# Designing a helical minibinder against PqqD

The site on PqqD poses a problem of mixed chemistry: its β-strands expose aliphatic side chains, a methionine and a tyrosine right beside several glutamates and a lysine. A binder has to cover the nonpolar patch while accommodating the charges around it. The target here is coenzyme PQQ synthesis protein D from Bacillaceae, and the binder is a 93-residue miniprotein. All structures and outcomes described are computed, and none comes from a laboratory measurement.

Target sequence: METYIRQADLEAIEMEGSWVILNPNDYTVTKLNALGSVCWELLTKEQSVQSLTEQIQKDFEVSSEIVQNDITQFLGELMDAGLITK

Starting binder: MTKKELLETLEEFEKSIDSKDYEELKKGIEELIDKAEELQKEDKKLSKFIEKLLRLMLDYLKENGEKSDESLEKFKKKLKKAIKIIKKQIKEQ

Modelled complex:
């Protein structure tokens, strides 16, 4: 089971439930949507797609398949942006 | 605009945030964006990083900062954090 965690040495600003993530090494600024912001908050600890899905379903009334697909795509985008690591 | 001049401008702006109203904050952020653009001839990556962050802060102010005095005070705290991050980035170059 693959797990993910936030990259070290990033700065972040919380703005009314949305997060703006700053990567000083790459000079990037990334604004997260609502789902991404919840995932970001949970990724202070190692998380799998399954563990994220289970935690997020508590707060949303959406099928686990839809949530899991969205989380999988989101984690891919964060990996590509250098904001999380395995 | 040099990194030193921008840093001094940011320090002055930071000190005055609490005393500014919505329009003064909006104008102040717009002026900082213009100064960040002038930095591109010295450091293009740093210039773009600063500019993008400030534009996001400006958008947030326009969308939320006029709703109440409480909303503006919350924004001021976020803006101070953004300015501190920018100053740190300039100093670490």
């Amino acid at each position: 089971m693959e797990t993910y965690i936030r990259q070290a040495d990033l700065e972040a600003i919380e703005m009314e439930g949305s997060w703006v993530i700053l990567n000083p090494n790459d000079y990037t600024v990334t604004k997260l949507n609502a789902l991404g912001s919840v995932c970001w908050e949970l990724l202070t600890k190692e998380q799998s797609v399954q563990s994220l899905t289970e935690q997020i379903q508590k707060d949303f009334e959406v099928s686990s398949e839809i949530v899991q697909n969205d989380i999988t795509q989101f984690l891919g985008e964060l990996m590509d942006a250098g904001l999380i690591t395995k | 605009m040099t990194k030193k001049e921008l840093l001094e401008t940011l320090e002055e702006f930071e000190k005055s945030i609490d005393s500014k109203d919505y329009e003064e904050l909006k104008k102040g952020i717009e002026e900082l964006i213009d100064k960040a653009e002038e930095l591109q001839k010295e450091d293009k990556k740093l210039s773009k990083f600063i500019e993008k962050l400030l534009r996001l802060m400006l958008d947030y102010l326009k969308e939320n900062g006029e709703k109440s005095d409480e909303s503006l005070e919350k924004f001021k705290k976020k803006l101070k954090k953004a300015i501190k991050i920018i100053k740190k980035q300039i100093k670490e170059q």

Binder helix 3 runs across target Tyr27, Val29, Leu22 and Met15, while helix 4 follows the strand from target Glu11 to Glu14. Each trial makes one or more replacements in the reference, the best design so far, and is compared with it. Replacements always refer to binder residues.

## Helix 3 and the surface around target Met15

In trial 1, Asn64Ile is predicted to be neutral. Neither side chain at this helix 3 position keeps a steady contact with the target, so the added hydrophobic surface apparently has nothing to cover.

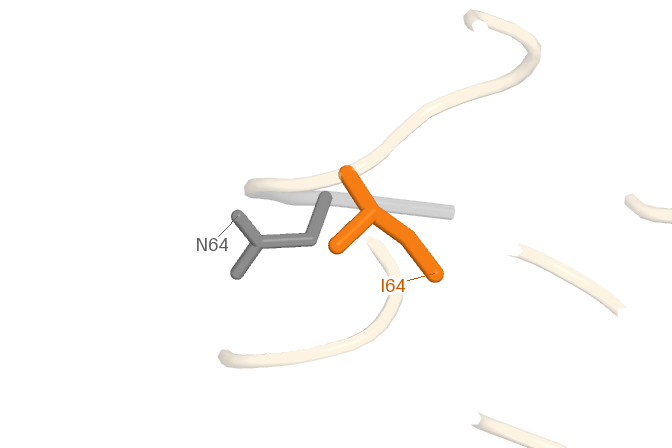
Asn64Ile, with the old side chain gray and the new one orange; target residues, blue in the close-ups, are too distant to appear here. Each close-up shows one of several predicted models, with close polar atoms joined by dashes; the text goes by what most predictions agree on, which may be fewer bonds.

Trial 2, Leu53Ile + Tyr60Phe, leaves the modelled interface about as good as before. Isoleucine packs against target Leu22 just as leucine does. Phe60 keeps target Met15 and reaches Val20, but without the hydroxyl it has no hydrogen bond to Glu16. Elsewhere, binder Phe49 and Asn64 gain packing, while Lys52 loses its hydrogen bond to the backbone of target Val29. The gains and losses may cancel, and the reference stays the same.

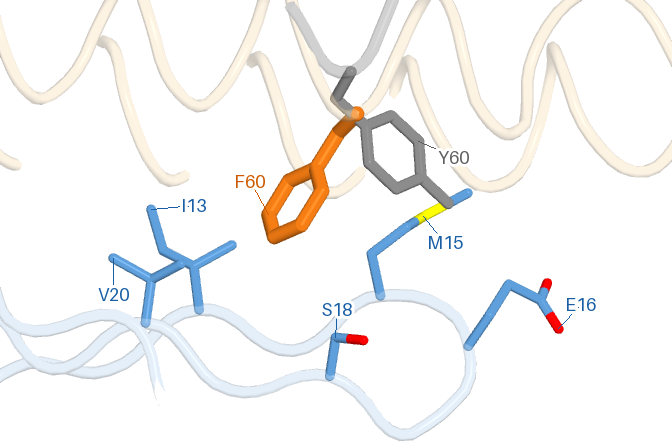
Tyr60Phe beside target Met15, Glu16 and Val20.

Tyr60Arg + Lys78Arg, in trial 3, is predicted to impair binding. Arg60 still touches target Met15, but gives up Glu16 and brings a positive charge close to Lys31. On helix 4, Arg78 retains the hydrogen bond to the backbone of target Glu14 but lacks lysine's salt bridge to its side chain. Charge repulsion is a plausible cause, though the two replacements cannot be separated.

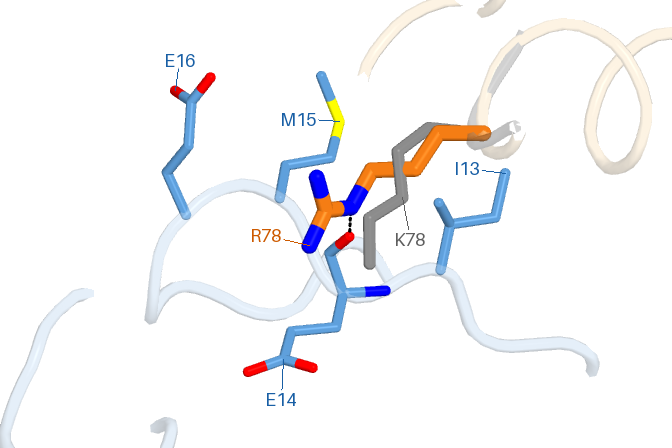
Lys78Arg with target Ile13, Glu14, Met15 and Glu16.

With Phe49Met in trial 4, the modelled interface improves, and this design becomes the reference. The phenylalanine on helix 3 packs against target Leu22, Tyr27, Thr28 and Val29, whereas methionine touches only Leu22 and Tyr27. Binder Gln89 also loses its hydrogen bond to the backbone of target Pro24. The shrinking set of contacts does not explain the gain; a flexible, unbranched side chain may simply fit here more easily than a rigid ring.

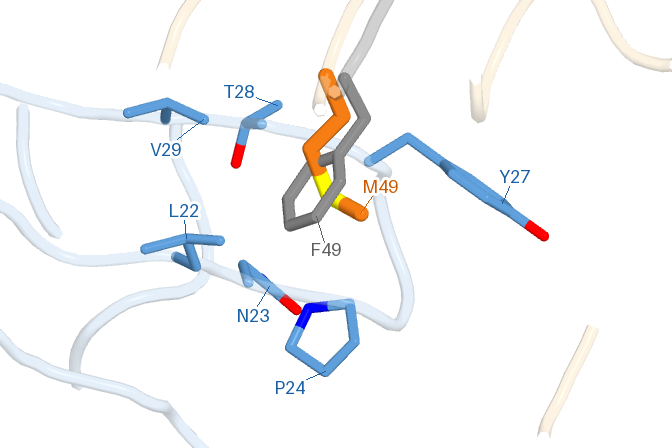
Phe49Met among target Leu22, Tyr27, Thr28 and Val29.

Trial 5 repeats Asn64Ile, now alongside Met49, and predicted binding is unchanged. Position 64 again has no lasting partner on the target.

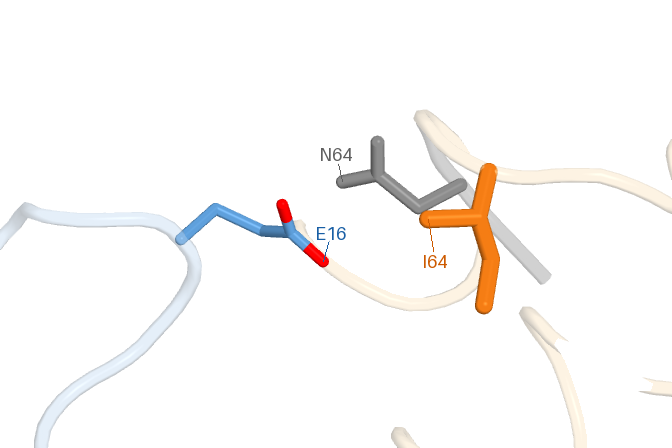
Asn64Ile with target Glu16 nearby.

## Helix 4 and the target's acidic strand

In trial 6, Lys88Tyr + Gln89Lys makes the modelled interface deteriorate sharply. Lys88 forms a salt bridge with target Glu11, while the uncharged tyrosine finds no steady contact at all. Lys89 packs against target Pro24 as the glutamine does. The lost ion pair is the likeliest explanation, although the new charge at 89 could also contribute.

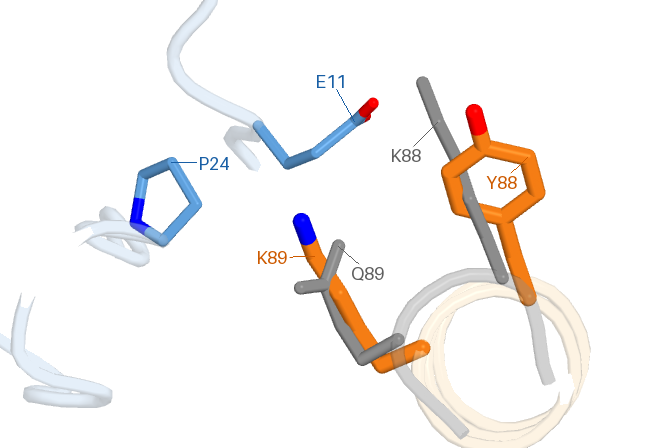
Lys88Tyr + Gln89Lys near target Glu11 and Pro24.

Lys78Glu + Ile85Met, trial 7, is predicted to be deleterious. Lys78 lies along target Ile13, Glu14 and Met15, bonding to both the backbone and the carboxylate of Glu14. Glutamate can make neither bond and keeps only Met15. Met85 preserves isoleucine's packing against target Glu11 and Ile13 and adds Leu22. Nearby, binder Leu53 shifts its contact from target Leu22 to Val29, and Lys81 loses a hydrogen bond to the backbone of Ala12.

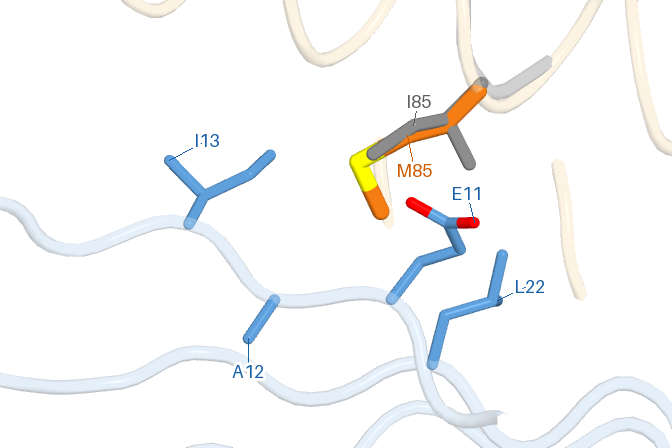
Ile85Met with target Glu11, Ala12, Ile13 and Leu22.

Trial 8 combines Tyr60Glu + Lys78Glu and is predicted to be neutral, so the reference is retained. Glu78 again loses the bonds to target Glu14. Glu60 keeps the Met15 packing, tyrosine's only contact in this reference, but sits near the like charge of Glu16. The contacts do not account for this tolerance. It suggests that the Lys78 salt bridge is dispensable and that Met85 may have contributed to the setback in trial 7, though no variant tests it alone.

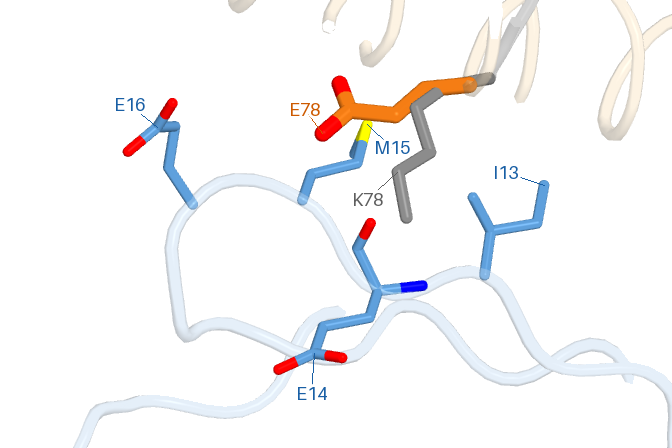
Lys78Glu facing target Ile13, Glu14, Met15 and Glu16.

## The Tyr27 edge and the hydrophobic centre

Lys45Arg + Leu46Thr, in trial 9, has no appreciable effect on predicted binding. At this end of helix 3, arginine rests against target Tyr27 as lysine does, and threonine, like leucine, only grazes the ring. Binder Gln89 regains its hydrogen bond to the backbone of target Pro24, with no evident benefit.

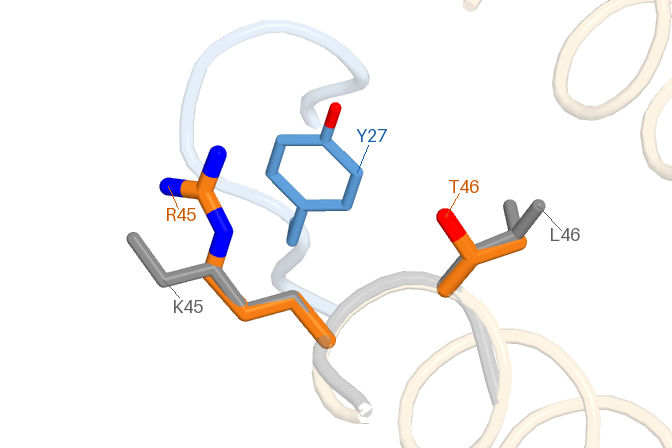
Lys45Arg + Leu46Thr next to target Tyr27.

Trial 10, Leu53Phe + Lys74Arg, is predicted to improve binding, and both replacements enter the reference. Leu53 touches target Ile13 and Leu22; the larger phenylalanine keeps these and extends to Val20 and Val29, spanning the nonpolar patch. On helix 4, Lys74 has no stable partner, whereas Arg74 forms a salt bridge with target Glu16, perhaps through its longer reach. Binder Lys81 loses its hydrogen bond to target Ala12, and Ile85 leaves Ile13. Better burial and the new ion pair could each explain the gain, and neither is tested separately.

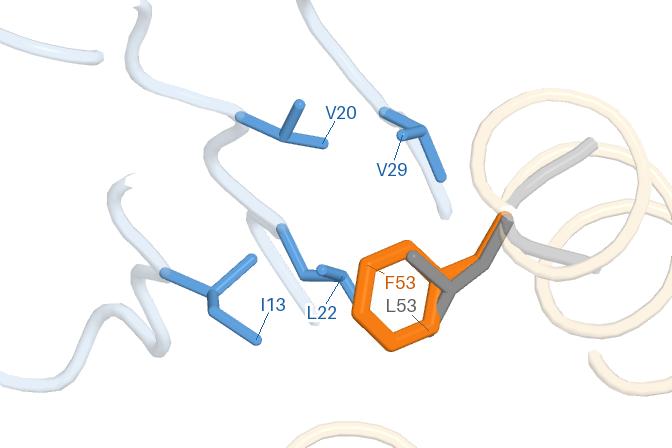
Leu53Phe against target Ile13, Val20, Leu22 and Val29.

The Lys45Pro replacement of trial 11 is predicted to be neutral and is not kept. Proline also packs against target Tyr27, which suggests that this contact needs some hydrocarbon surface but no positive charge.

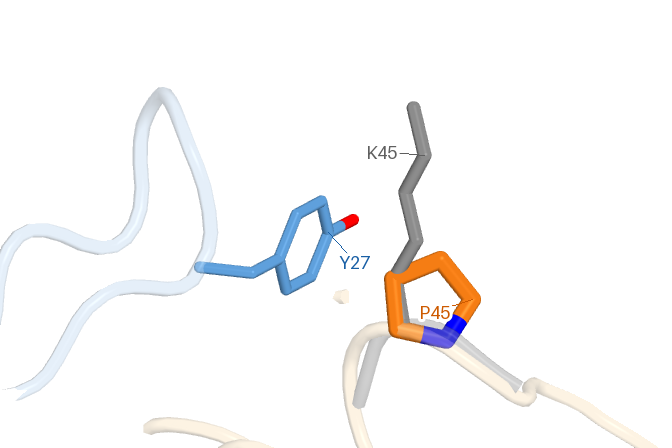
Lys45Pro beside target Tyr27.

## The binder's outer surface and the interface rim

In trial 12, Met1Ser + Asn64Ile neither helps nor harms the modelled interface. Both the N-terminal residue and position 64 stay clear of the target. A hydrogen bond appears between binder Tyr60 and target Ser18, without changing the outcome.

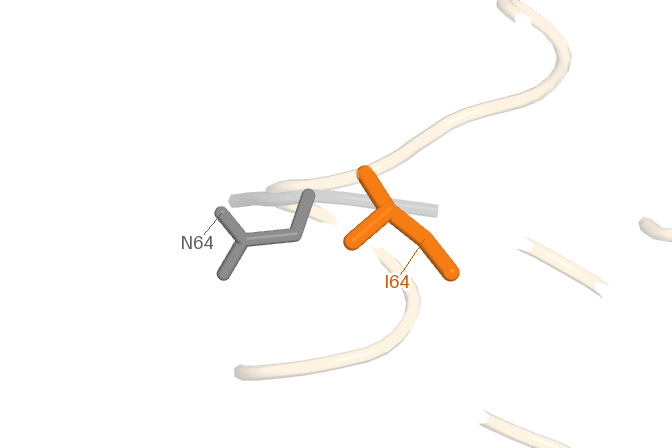
Asn64Ile, with no target residue close enough to draw.

Glu11Asp, trial 13, is predicted to be neutral. This is the binder's own Glu11, on helix 1, and shortening it preserves the charge at a position that does not engage the target.

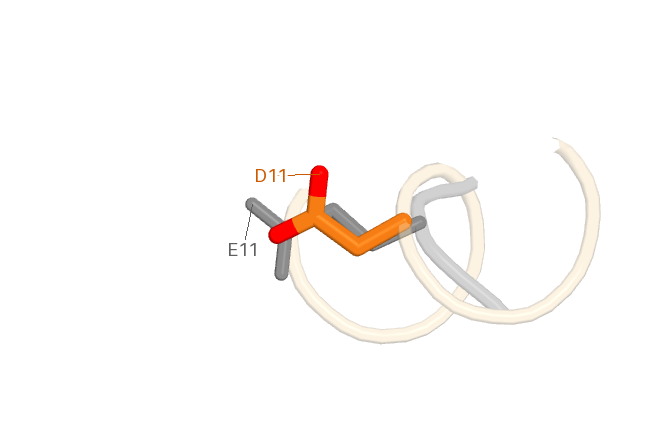
Binder Glu11Asp, with no target residue in range.

With Lys20Ala in trial 14, predicted binding holds steady. The replacement removes a charge from a binder loop where neither residue has a persistent target contact.

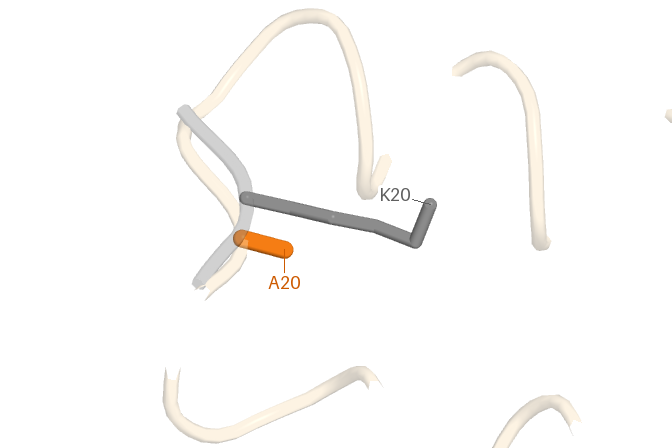
Lys20Ala, with no target residue nearby.

Trial 15, Lys81Gln, leaves the modelled interface on a par with the reference. Both helix 4 side chains pack against target Ile13, so their methylene groups probably matter more than the charge at the tip.

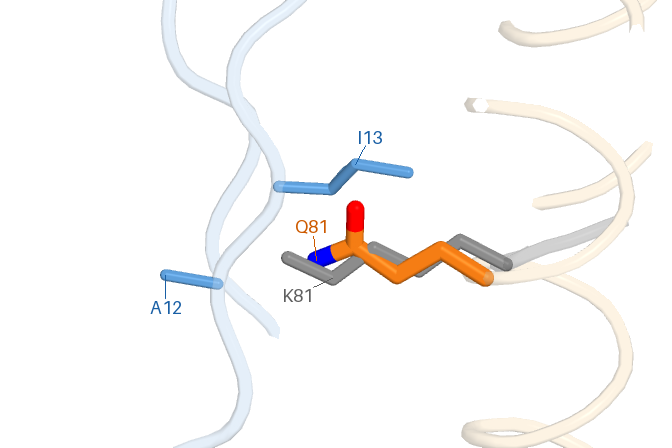
Lys81Gln alongside target Ala12 and Ile13.

## The Leu22 and Tyr27 surface, and helix 1

Under Leu46Glu + Met49Tyr, in trial 16, the modelled interface deteriorates. Glu46 packs against target Tyr27, which leucine merely brushes. Tyr49 keeps methionine's partners, target Leu22 and Tyr27, and adds Asn23, Thr28 and Val29. Meanwhile binder Phe53 loses target Val29 and Phe75 loses Met15, although Ile85 and Gln89 gain packing. As with the original Phe49, a ring here touches more yet fares worse, perhaps because it disturbs neighbouring packing. Glu46 may share the responsibility.

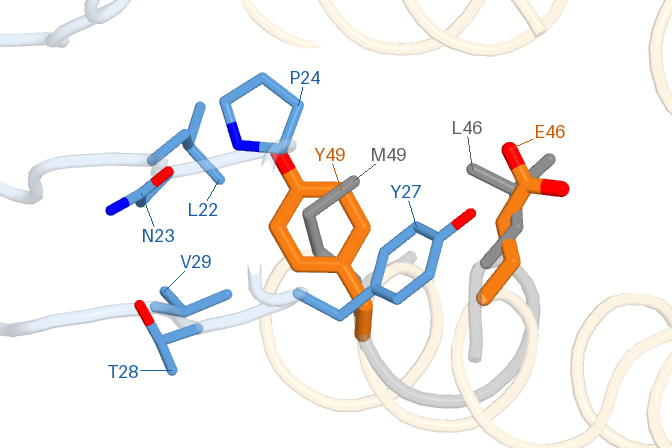
Leu46Glu + Met49Tyr with target Leu22, Asn23, Tyr27, Thr28 and Val29.

Trial 17, Glu5Lys, is predicted to be neutral. The charge reversal falls on helix 1, where neither side chain makes steady contact with the target.

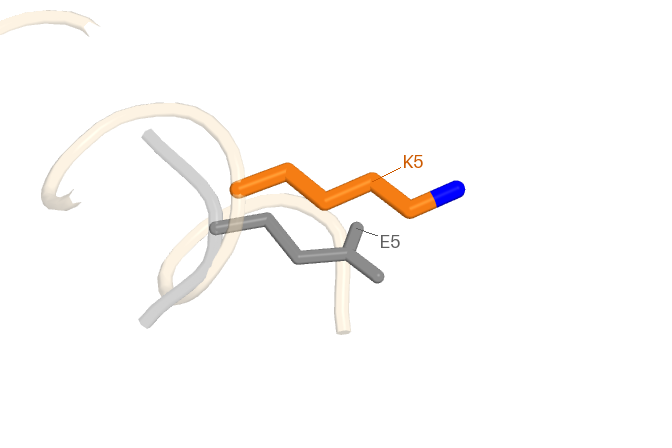
Glu5Lys, with no target residue within reach.

## The complete interface

The best design overall is the reference from trial 10, carrying Phe49Met + Leu53Phe + Lys74Arg. Its interface is modelled with confidence, and it is predicted to bind far better than the starting design.

Final binder: MTKKELLETLEEFEKSIDSKDYEELKKGIEELIDKAEELQKEDKKLSKMIEKFLRLMLDYLKENGEKSDESLERFKKKLKKAIKIIKKQIKEQ

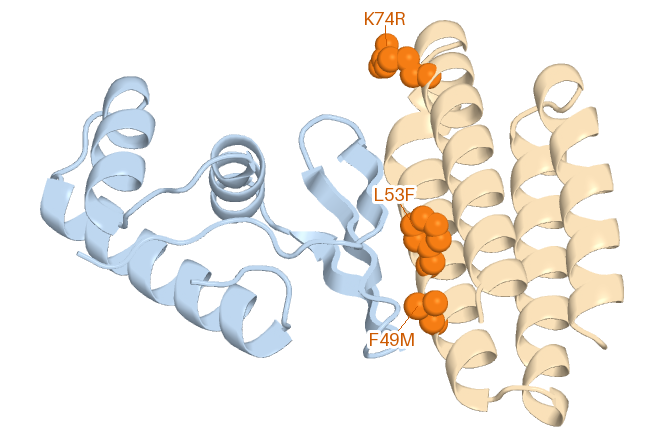
The final complex, with the target pale blue, the binder pale orange and the side chains that differ from the start as orange spheres.

The predictions favor a hydrophobic centre with side chains sized to their positions. Binder position 49 suits a flexible methionine against target Leu22 and Tyr27, while the best design places the aromatic ring at 53, over Ile13, Val20, Leu22 and Val29. Binder Leu56, Met57, Tyr60 and Phe75 extend this cover across target Val20 and Met15, and Lys52 hydrogen-bonds to the backbone of Val29.

Around that centre, the models favor basic residues facing the target's glutamates: Lys88 at Glu11, and Arg74, introduced together with Phe53, at Glu16. Lys78 pairs with target Glu14 but appears less essential. Binder positions 45 and 81 tolerate other side chains that preserve their packing, and replacements away from the target make no predicted difference.

The main thing the predictions argue against is replacing Lys88 and Gln89 with tyrosine and lysine, which removes the Glu11 salt bridge. They also disfavor an aromatic ring at 49 and, on the weaker evidence of paired replacements, arginine at 60 near target Lys31 and methionine at 85.